# Shaping a nanobody against cytochrome b5

The surface this nanobody covered on *Penicillium* cytochrome b5 was built from short helices and the loops between them. It mixed aliphatic and aromatic side chains with glutamates and small polar residues.

Target sequence: MYTLEEVQEHNKTDDVWIVLHNKVYDITRYLEDHPGGSAILFEVAGTDATEAFEETGHSDEARKELEKYHIGDLPTEGRSKLSTFSRSFSRTTNGFD

Starting nanobody: QVQLQESGGGLVQAGGSLRLSCAASGHTSSIKAMGWFRQAPGKEREFVGAIIWSRGYTSYADSVKDRFTISRDNAKNTVYLEMNNLKPEDTAVYYCAAGERLRLFGRIEDWFAYWGQGTQVTVSS

Here is the predicted structure of the unmutated complex.
Amino acid sequence: MYTLEEVQEHNKTDDVWIVLHNKVYDITRYLEDHPGGSAILFEVAGTDATEAFEETGHSDEARKELEKYHIGDLPTEGRSKLSTFSRSFSRTTNGFD
Amino acid sequence: QVQLQESGGGLVQAGGSLRLSCAASGHTSSIKAMGWFRQAPGKEREFVGAIIWSRGYTSYADSVKDRFTISRDNAKNTVYLEMNNLKPEDTAVYYCAAGERLRLFGRIEDWFAYWGQGTQVTVSS
Repeated sequence: MYTLEEVQEHNKTDDVWIVLHNKVYDITRYLEDHPGGSAILFEVAGTDATEAFEETGHSDEARKELEKYHIGDLPTEGRSKLSTFSRSFSRTTNGFD
Repeated sequence: QVQLQESGGGLVQAGGSLRLSCAASGHTSSIKAMGWFRQAPGKEREFVGAIIWSRGYTSYADSVKDRFTISRDNAKNTVYLEMNNLKPEDTAVYYCAAGERLRLFGRIEDWFAYWGQGTQVTVSS
């Protein structure tokens, strides 16, 4: 379990964490395997990237692959709140194509 | 529509340098990234490097890292590729590309919808 402040420390070229839907991902190894895509990920390194991630649309395959990099969650008190909807304690939909 | 025009290609000796330019015109306010790809005869087109238009972050293929530099001129809607320490294997047609939709994950090639005509770079030994 990680705090958002802890996630924010991981914004280096060789140490990158992001938050998606209150889950913490260490994507450092993803960047090693996909060097061409590193520029956009550095814009969101150490932040909650949920809005940016959903805005561009990602396949179910991409979402499943990302679970390899899941390392923990934000605590309930530290979870970011999204837009106008009531707070959901889990979002069971992960997006579909 | 976005139109891309490359320039600056040519013949250069191994170890030399060359600077490519790519000017964007048309609906350029929609551009989020520009980049360079190359295609040698008989090979598939490959990624060379890209720059994010908003904050100027860059990324490069491993084969050109530390030798090639991408920069931009915002006022001219132009991206540059400065190529140093050129090698015969850098010989290719170089294409400028522009993209409007930058996914966080997936193949970087999928960012790019607009392509230039290409400019030939030949590196002699």

All structures and effects here came from computation, and none was measured at the bench. Residues are numbered sequentially along each chain, without an antibody numbering scheme. Each variant was made from the template, meaning the best design so far. The first template was the starting nanobody, which had no reliable placement on the target.

## 1. L104→Y + G106→E

With L104→Y + G106→E in the nanobody's CDR3 loop, the modelled interface deteriorated. The swaps replaced a leucine with an aromatic ring and a flexible glycine with an acid. Neither design was placed confidently, so contacts could not explain the result.

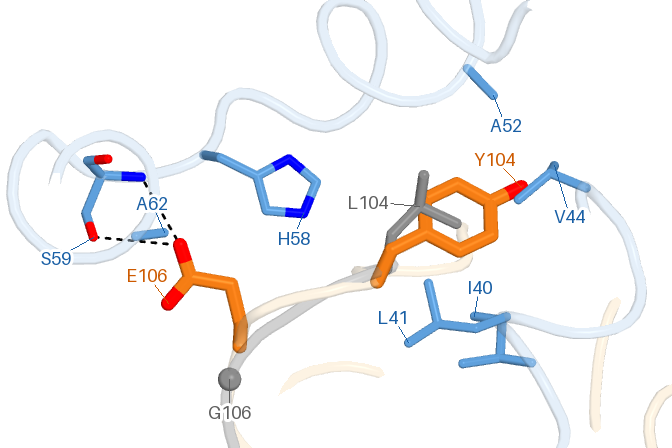
L104→Y + G106→E, with old side chains in gray, new ones in orange and target residues including I40, L41 and H58 in blue. The close-ups each come from a single predicted structure, whose polar contacts are dashed; the text follows the consensus of the predictions, so the two can differ.

## 2. I52→Y + S54→G

Pairing I52→Y + S54→G in CDR2 made the modelled interface deteriorate. One position gained bulk while the other lost its side chain. The nanobody's position remained uncertain, as did the cause.

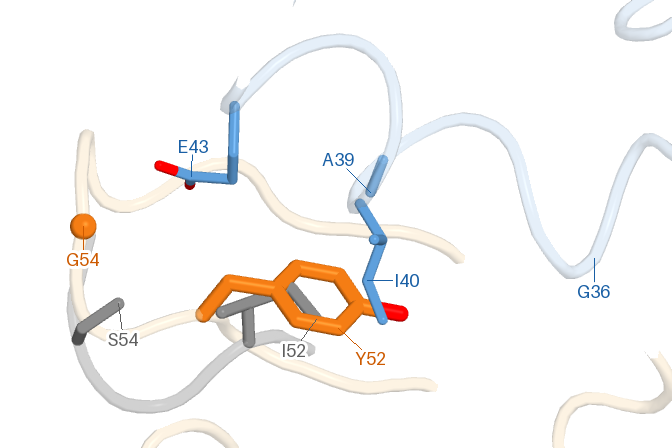
I52→Y + S54→G beside target G36, A39, I40 and E43.

## 3. S54→K + L104→Q

After S54→K + L104→Q, the modelled interface deteriorated. CDR2 gained a positive charge and CDR3 traded a hydrophobic side chain for an amide, with no dependable pose to interpret.

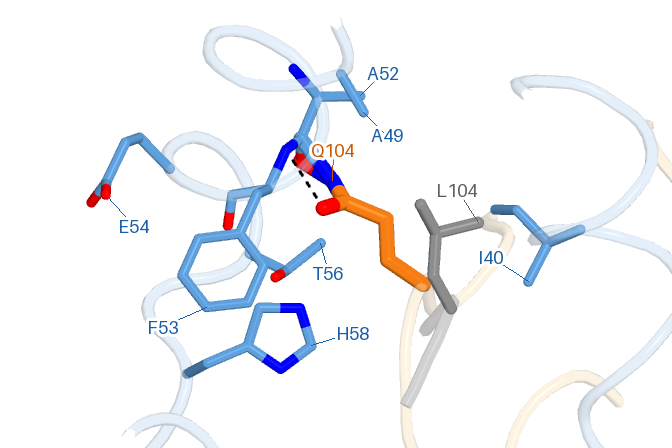
L104→Q with target residues including I40, A52 and F53.

## 4. L104→Y + F105→Y

The swaps L104→Y + F105→Y caused the modelled interface to deteriorate. Adjacent tyrosines made CDR3 more polar, but their partners could not be established. The starting nanobody remained the template.

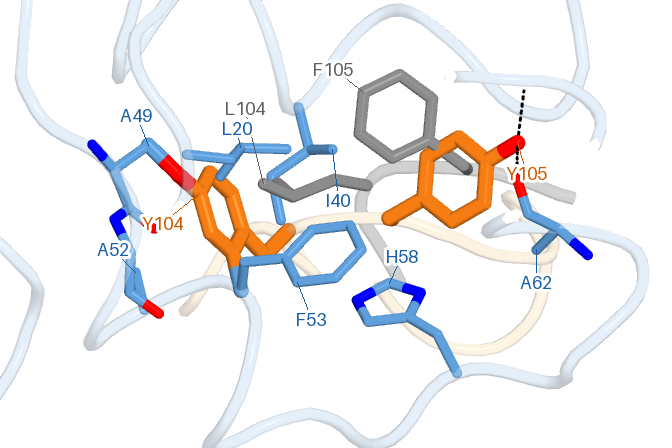
L104→Y + F105→Y among target residues including I40, A52, F53 and H58.

## 5. S54→H + W111→Q

With S54→H + W111→Q, the modelled interface improved. A credible pose emerged, in which H54 in CDR2 grazed target E43 and Q111 in CDR3 rested against target I40.

Removing the bulky tryptophan may have let CDR3 settle, although the histidine could also have been responsible. Both swaps entered the template.

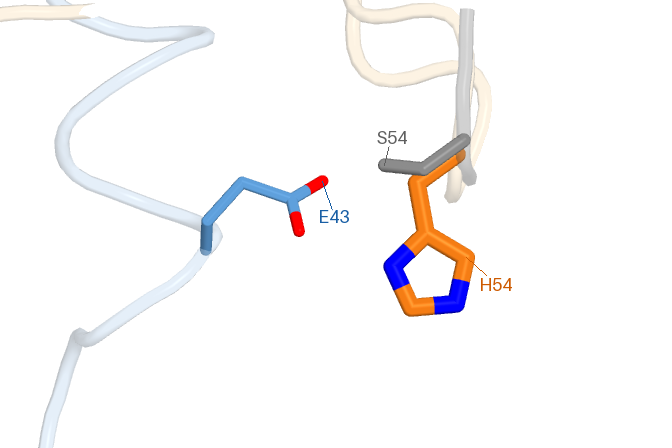
S54→H next to target E43.

## 6. L102→I + R103→L

Under L102→I + R103→L in CDR3, the modelled interface deteriorated sharply. L102 had only brushed target I40 and T56. R103 had hydrogen-bonded to the backbone of target T56 and G57 and leaned on H58.

The variant had no reliable pose. A leucine side chain cannot donate arginine's hydrogen bonds, which offered one plausible reason.

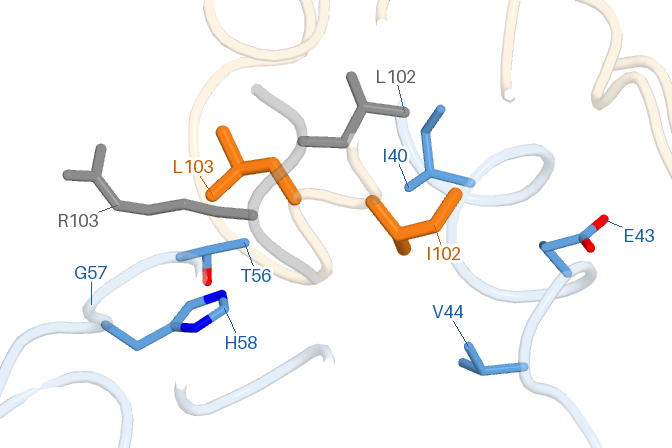
L102→I + R103→L with target residues including I40, T56, G57 and H58.

## 7. S59→T + F105→L

S59→T + F105→L led to a large deterioration of the modelled interface. S59 in CDR2 had hydrogen-bonded to the backbone of target G36. F105 in CDR3 had nestled among target I27, Y30, L41, F53, L66 and their neighbours.

No convincing placement survived. Leucine may have underfilled that hydrophobic pocket, or threonine's extra methyl may have crowded the target backbone.

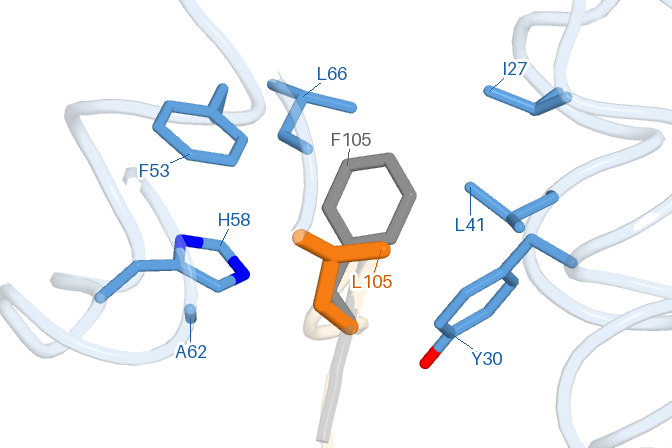
F105→L amid target residues including I27, Y30, F53 and L66.

## 8. R55→G + L104→P

Following R55→G + L104→P, the modelled interface deteriorated severely. R55 in CDR2 had lain against target E43. L104 had contacted target L41, V44, A52 and F53, with its backbone hydrogen-bonded to H58.

Proline restricts the backbone and lacks an amide hydrogen, while glycine leaves nothing to pack. Either could have cost the variant its defined pose.

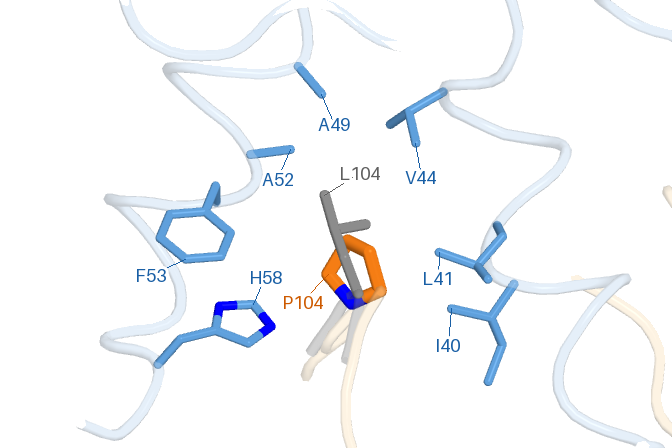
L104→P facing target residues including L41, V44, A52, F53 and H58.

## 9. R55→S + I108→R

With R55→S + I108→R, the modelled interface deteriorated greatly. R55 had met target E43, and I108 in CDR3 had covered target G36; the replacements could not be placed with confidence. Serine may have been too short, or arginine poorly suited to close packing against a glycine.

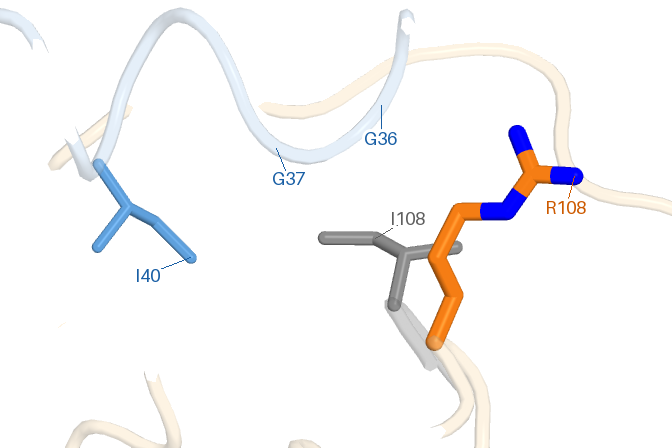
I108→R, laid onto the template's pose, near target G36, G37 and I40.

## 10. I52→Y + G106→A

After I52→Y + G106→A, the modelled interface improved greatly. Y52 lay against target A39, I40 and E43, as isoleucine had. G106 had made a backbone hydrogen bond to target Y30, whereas A106 just skimmed target G36.

The pose shifted. The backbone of binder H54 gained a hydrogen bond to target E43, and binder R55 bonded to the backbone of target F42 and A45. In exchange, binder F47 lost its packing on target G36, binder S59 lost its hydrogen bond there, and binder Y57 left target E43.

Tyrosine's broad ring may have covered the helix better, and alanine may have stiffened CDR3. Since I52→Y had also appeared in the unsuccessful variant 2, any benefit probably depended on its surroundings. Both swaps were carried forward.

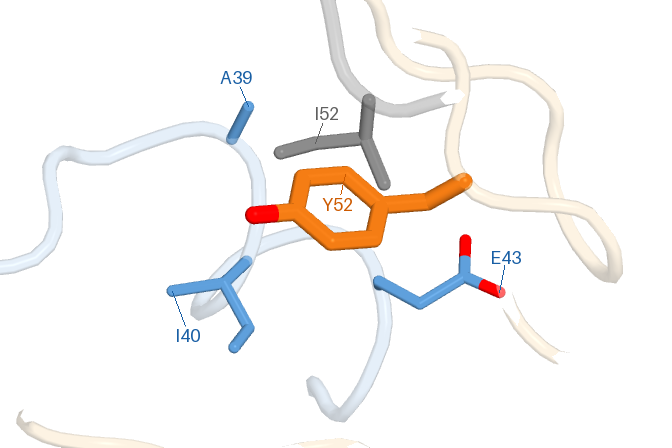
I52→Y alongside target A39, I40 and E43.

## 11. L102→F + F105→V

The pair L102→F + F105→V made the modelled interface deteriorate steeply. In the shifted pose, L102 had packed against target I40, and F105 against target H34, P35, F53, A62 and L66.

The variant lacked a trustworthy placement. Valine was probably too small to span that pocket, and the added bulk at binder position 102 may have hurt too.

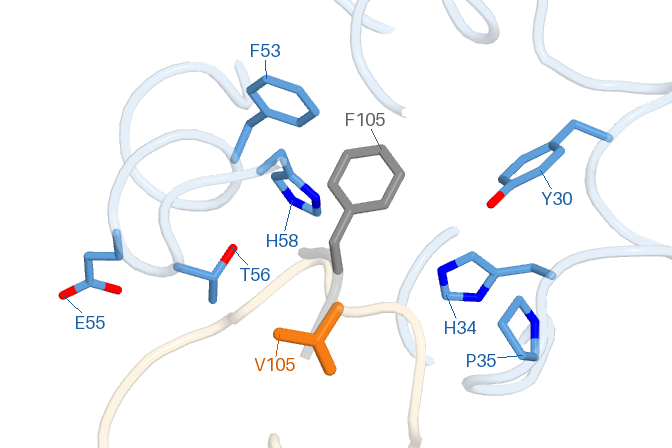
F105→V with target residues including Y30, H34, P35 and F53.

## 12. Y57→I + L102→V

With Y57→I + L102→V, the modelled interface deteriorated markedly. Y57 in CDR2 had stretched across target T13, A39 and F42, while L102 met target I40. Both replacements were smaller and branched near the backbone, so lost reach may explain why the pose became uncertain.

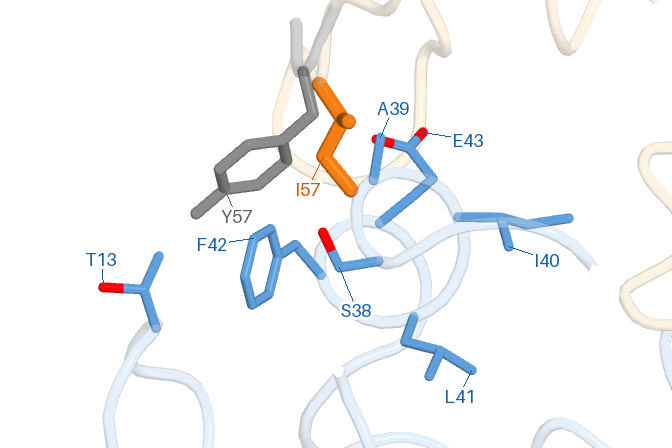
Y57→I, overlaid on the template's pose, with target residues including T13, A39 and F42.

## 13. L104→G + F105→G

L104→G + F105→G brought a severe deterioration of the modelled interface. L104 had packed against target L41, A52 and F53, its backbone hydrogen-bonding to H34 and A52, and binder F105 had filled the adjoining pocket.

The glycines removed both hydrophobic side chains and probably loosened the loop. No dependable pose remained.

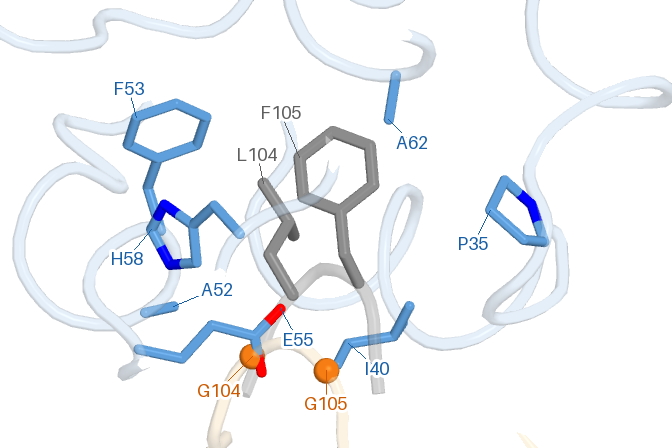
L104→G + F105→G, set onto the template's pose, with target residues including P35, A52 and F53.

## 14. S59→L + L102→T

Under S59→L + L102→T, the modelled interface deteriorated heavily. S59 had made only glancing contact with target A39, and L102 had rested on target I40. The variant's placement was unresolved, but leucine may have crowded the target near A39, and polar threonine may have matched I40 poorly.

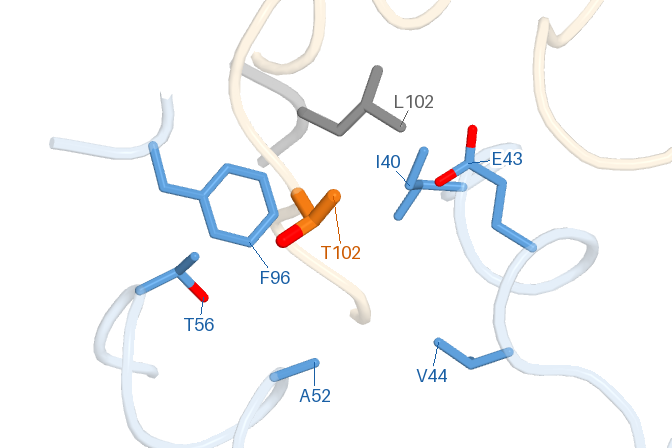
L102→T near target residues including I40, E43 and V44.

## 15. R101→I + L102→F

After R101→I + L102→F in CDR3, the modelled interface deteriorated sharply. R101 had lacked a steady partner, whereas I101 touched target E55. F102 kept leucine's contact with target I40 and also reached E43.

However, binder L104 lost its backbone-to-backbone hydrogen bond with target A52. The new contacts put hydrophobic groups beside acids and may have nudged the loop out of position.

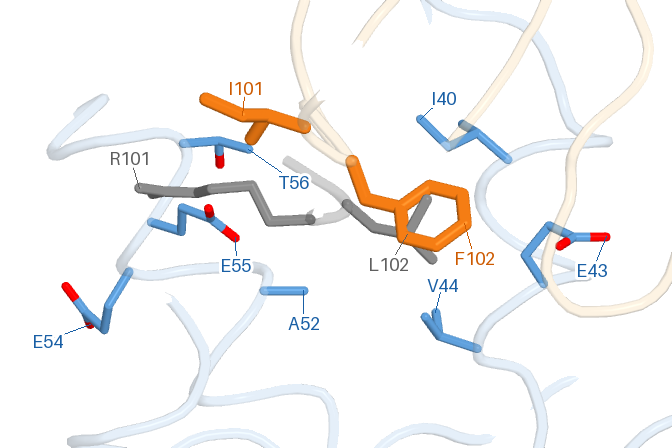
R101→I + L102→F with target residues including I40, E43, A52 and E55.

## 16. R101→K + F105→Y

With R101→K + F105→Y, the modelled interface improved. K101 formed a salt bridge with target E55, which arginine had not steadily engaged. Y105 retained packing against target H34, P35, F53 and A62 but gave up L66. It added a hydrogen bond to target Y30, plus packing and a backbone hydrogen bond to T56.

Tyrosine apparently preserved the aromatic fit while its hydroxyl found a partner. The gain could not be assigned to either swap alone, and both joined the template.

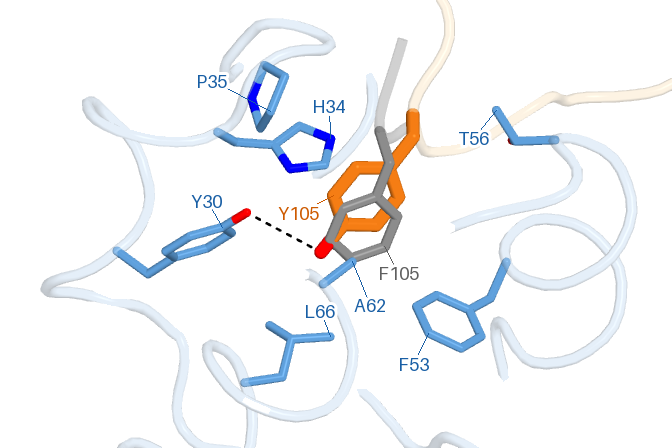
F105→Y among target residues including Y30, H34, P35, F53 and T56.

## 17. L102→K + A106→G

The swaps L102→K + A106→G made the modelled interface deteriorate greatly. L102 had sat against target I40, and A106 had lightly touched target G36 and T56. The pose became unreliable, perhaps because a charge arrived beside a hydrophobic residue, or because glycine restored flexibility to CDR3.

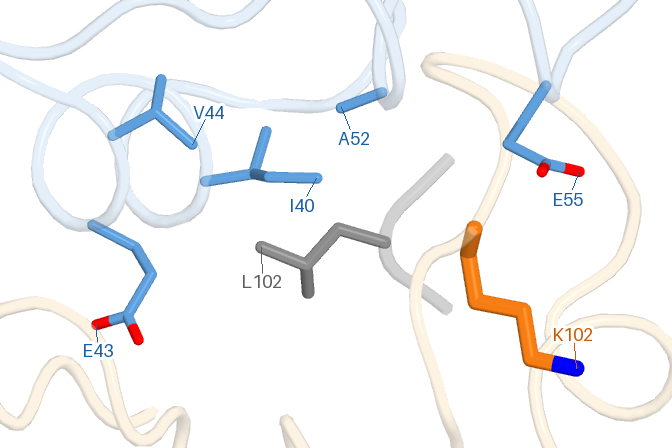
L102→K, superimposed on the template's pose, with target residues including I40, E43 and V44.

## 18. L102→I + Y105→F

Following L102→I + Y105→F, the modelled interface deteriorated substantially. I102 still met target I40 and added A52. F105 stayed in the pocket but lost the hydrogen bond to target Y30, and its backbone bond moved from target T56 to H34. Binder R55 gained a bond to the backbone of target E43.

The result was consistent with a useful tyrosine hydroxyl, although isoleucine's different branching may also have contributed. Neither swap was kept.

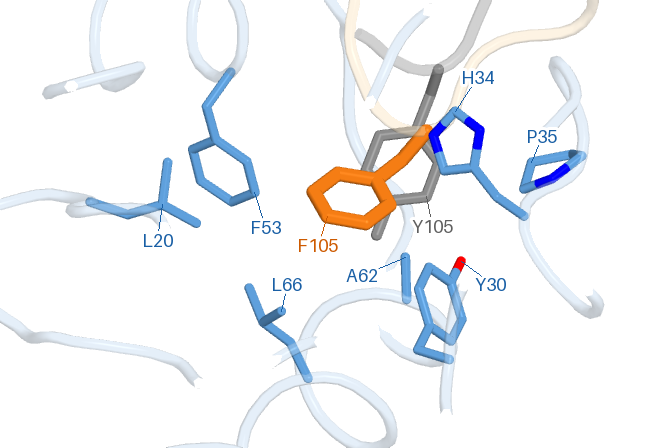
Y105→F with target residues including Y30, H34, F53 and L66.

## The resulting design

Variant 16 was the best overall: QVQLQESGGGLVQAGGSLRLSCAASGHTSSIKAMGWFRQAPGKEREFVGAIYWHRGYTSYADSVKDRFTISRDNAKNTVYLEMNNLKPEDTAVYYCAAGEKLRLYARIEDQFAYWGQGTQVTVSS

It carried I52→Y + S54→H + R101→K + F105→Y + G106→A + W111→Q. Its modelled interface was greatly improved over the start, though the prediction was only moderately confident.

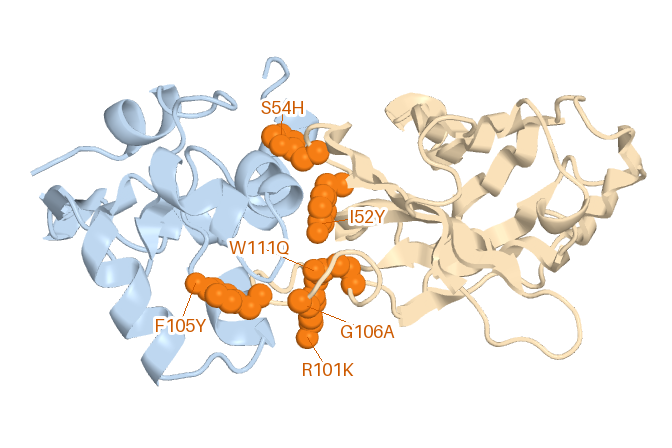
The whole final complex, with the target in pale blue, the nanobody in pale orange and side chains that differ from the start as orange spheres.

## What this target wants from a binder

The predictions favored a hydrophobic CDR3 core. Binder L102 covered target I40, while binder L104 packed against target I40, L41, A52 and F53 and made backbone hydrogen bonds. Position 105 was best served by an aromatic ring near target H34, P35 and F53, with tyrosine also bonding to Y30. Nearby, binder K101 paired with target E55, and the long side chain of binder R103 lay along target E55 and T56.

In CDR2, the favored design spread Y52 and Y57 over the target helix around A39. Binder R55 donated hydrogen bonds to the target backbone, and the backbone of binder H54 engaged target E43.

The predictions disfavored shrinking binder positions 55, 57 or 105, and every replacement tried for L102 or L104. Swaps at binder S59, R103 and I108 also accompanied large losses. Because all swaps came in pairs, these preferences remain inferences, but they point toward keeping the leucines and rings and giving the surrounding polar groups specific partners.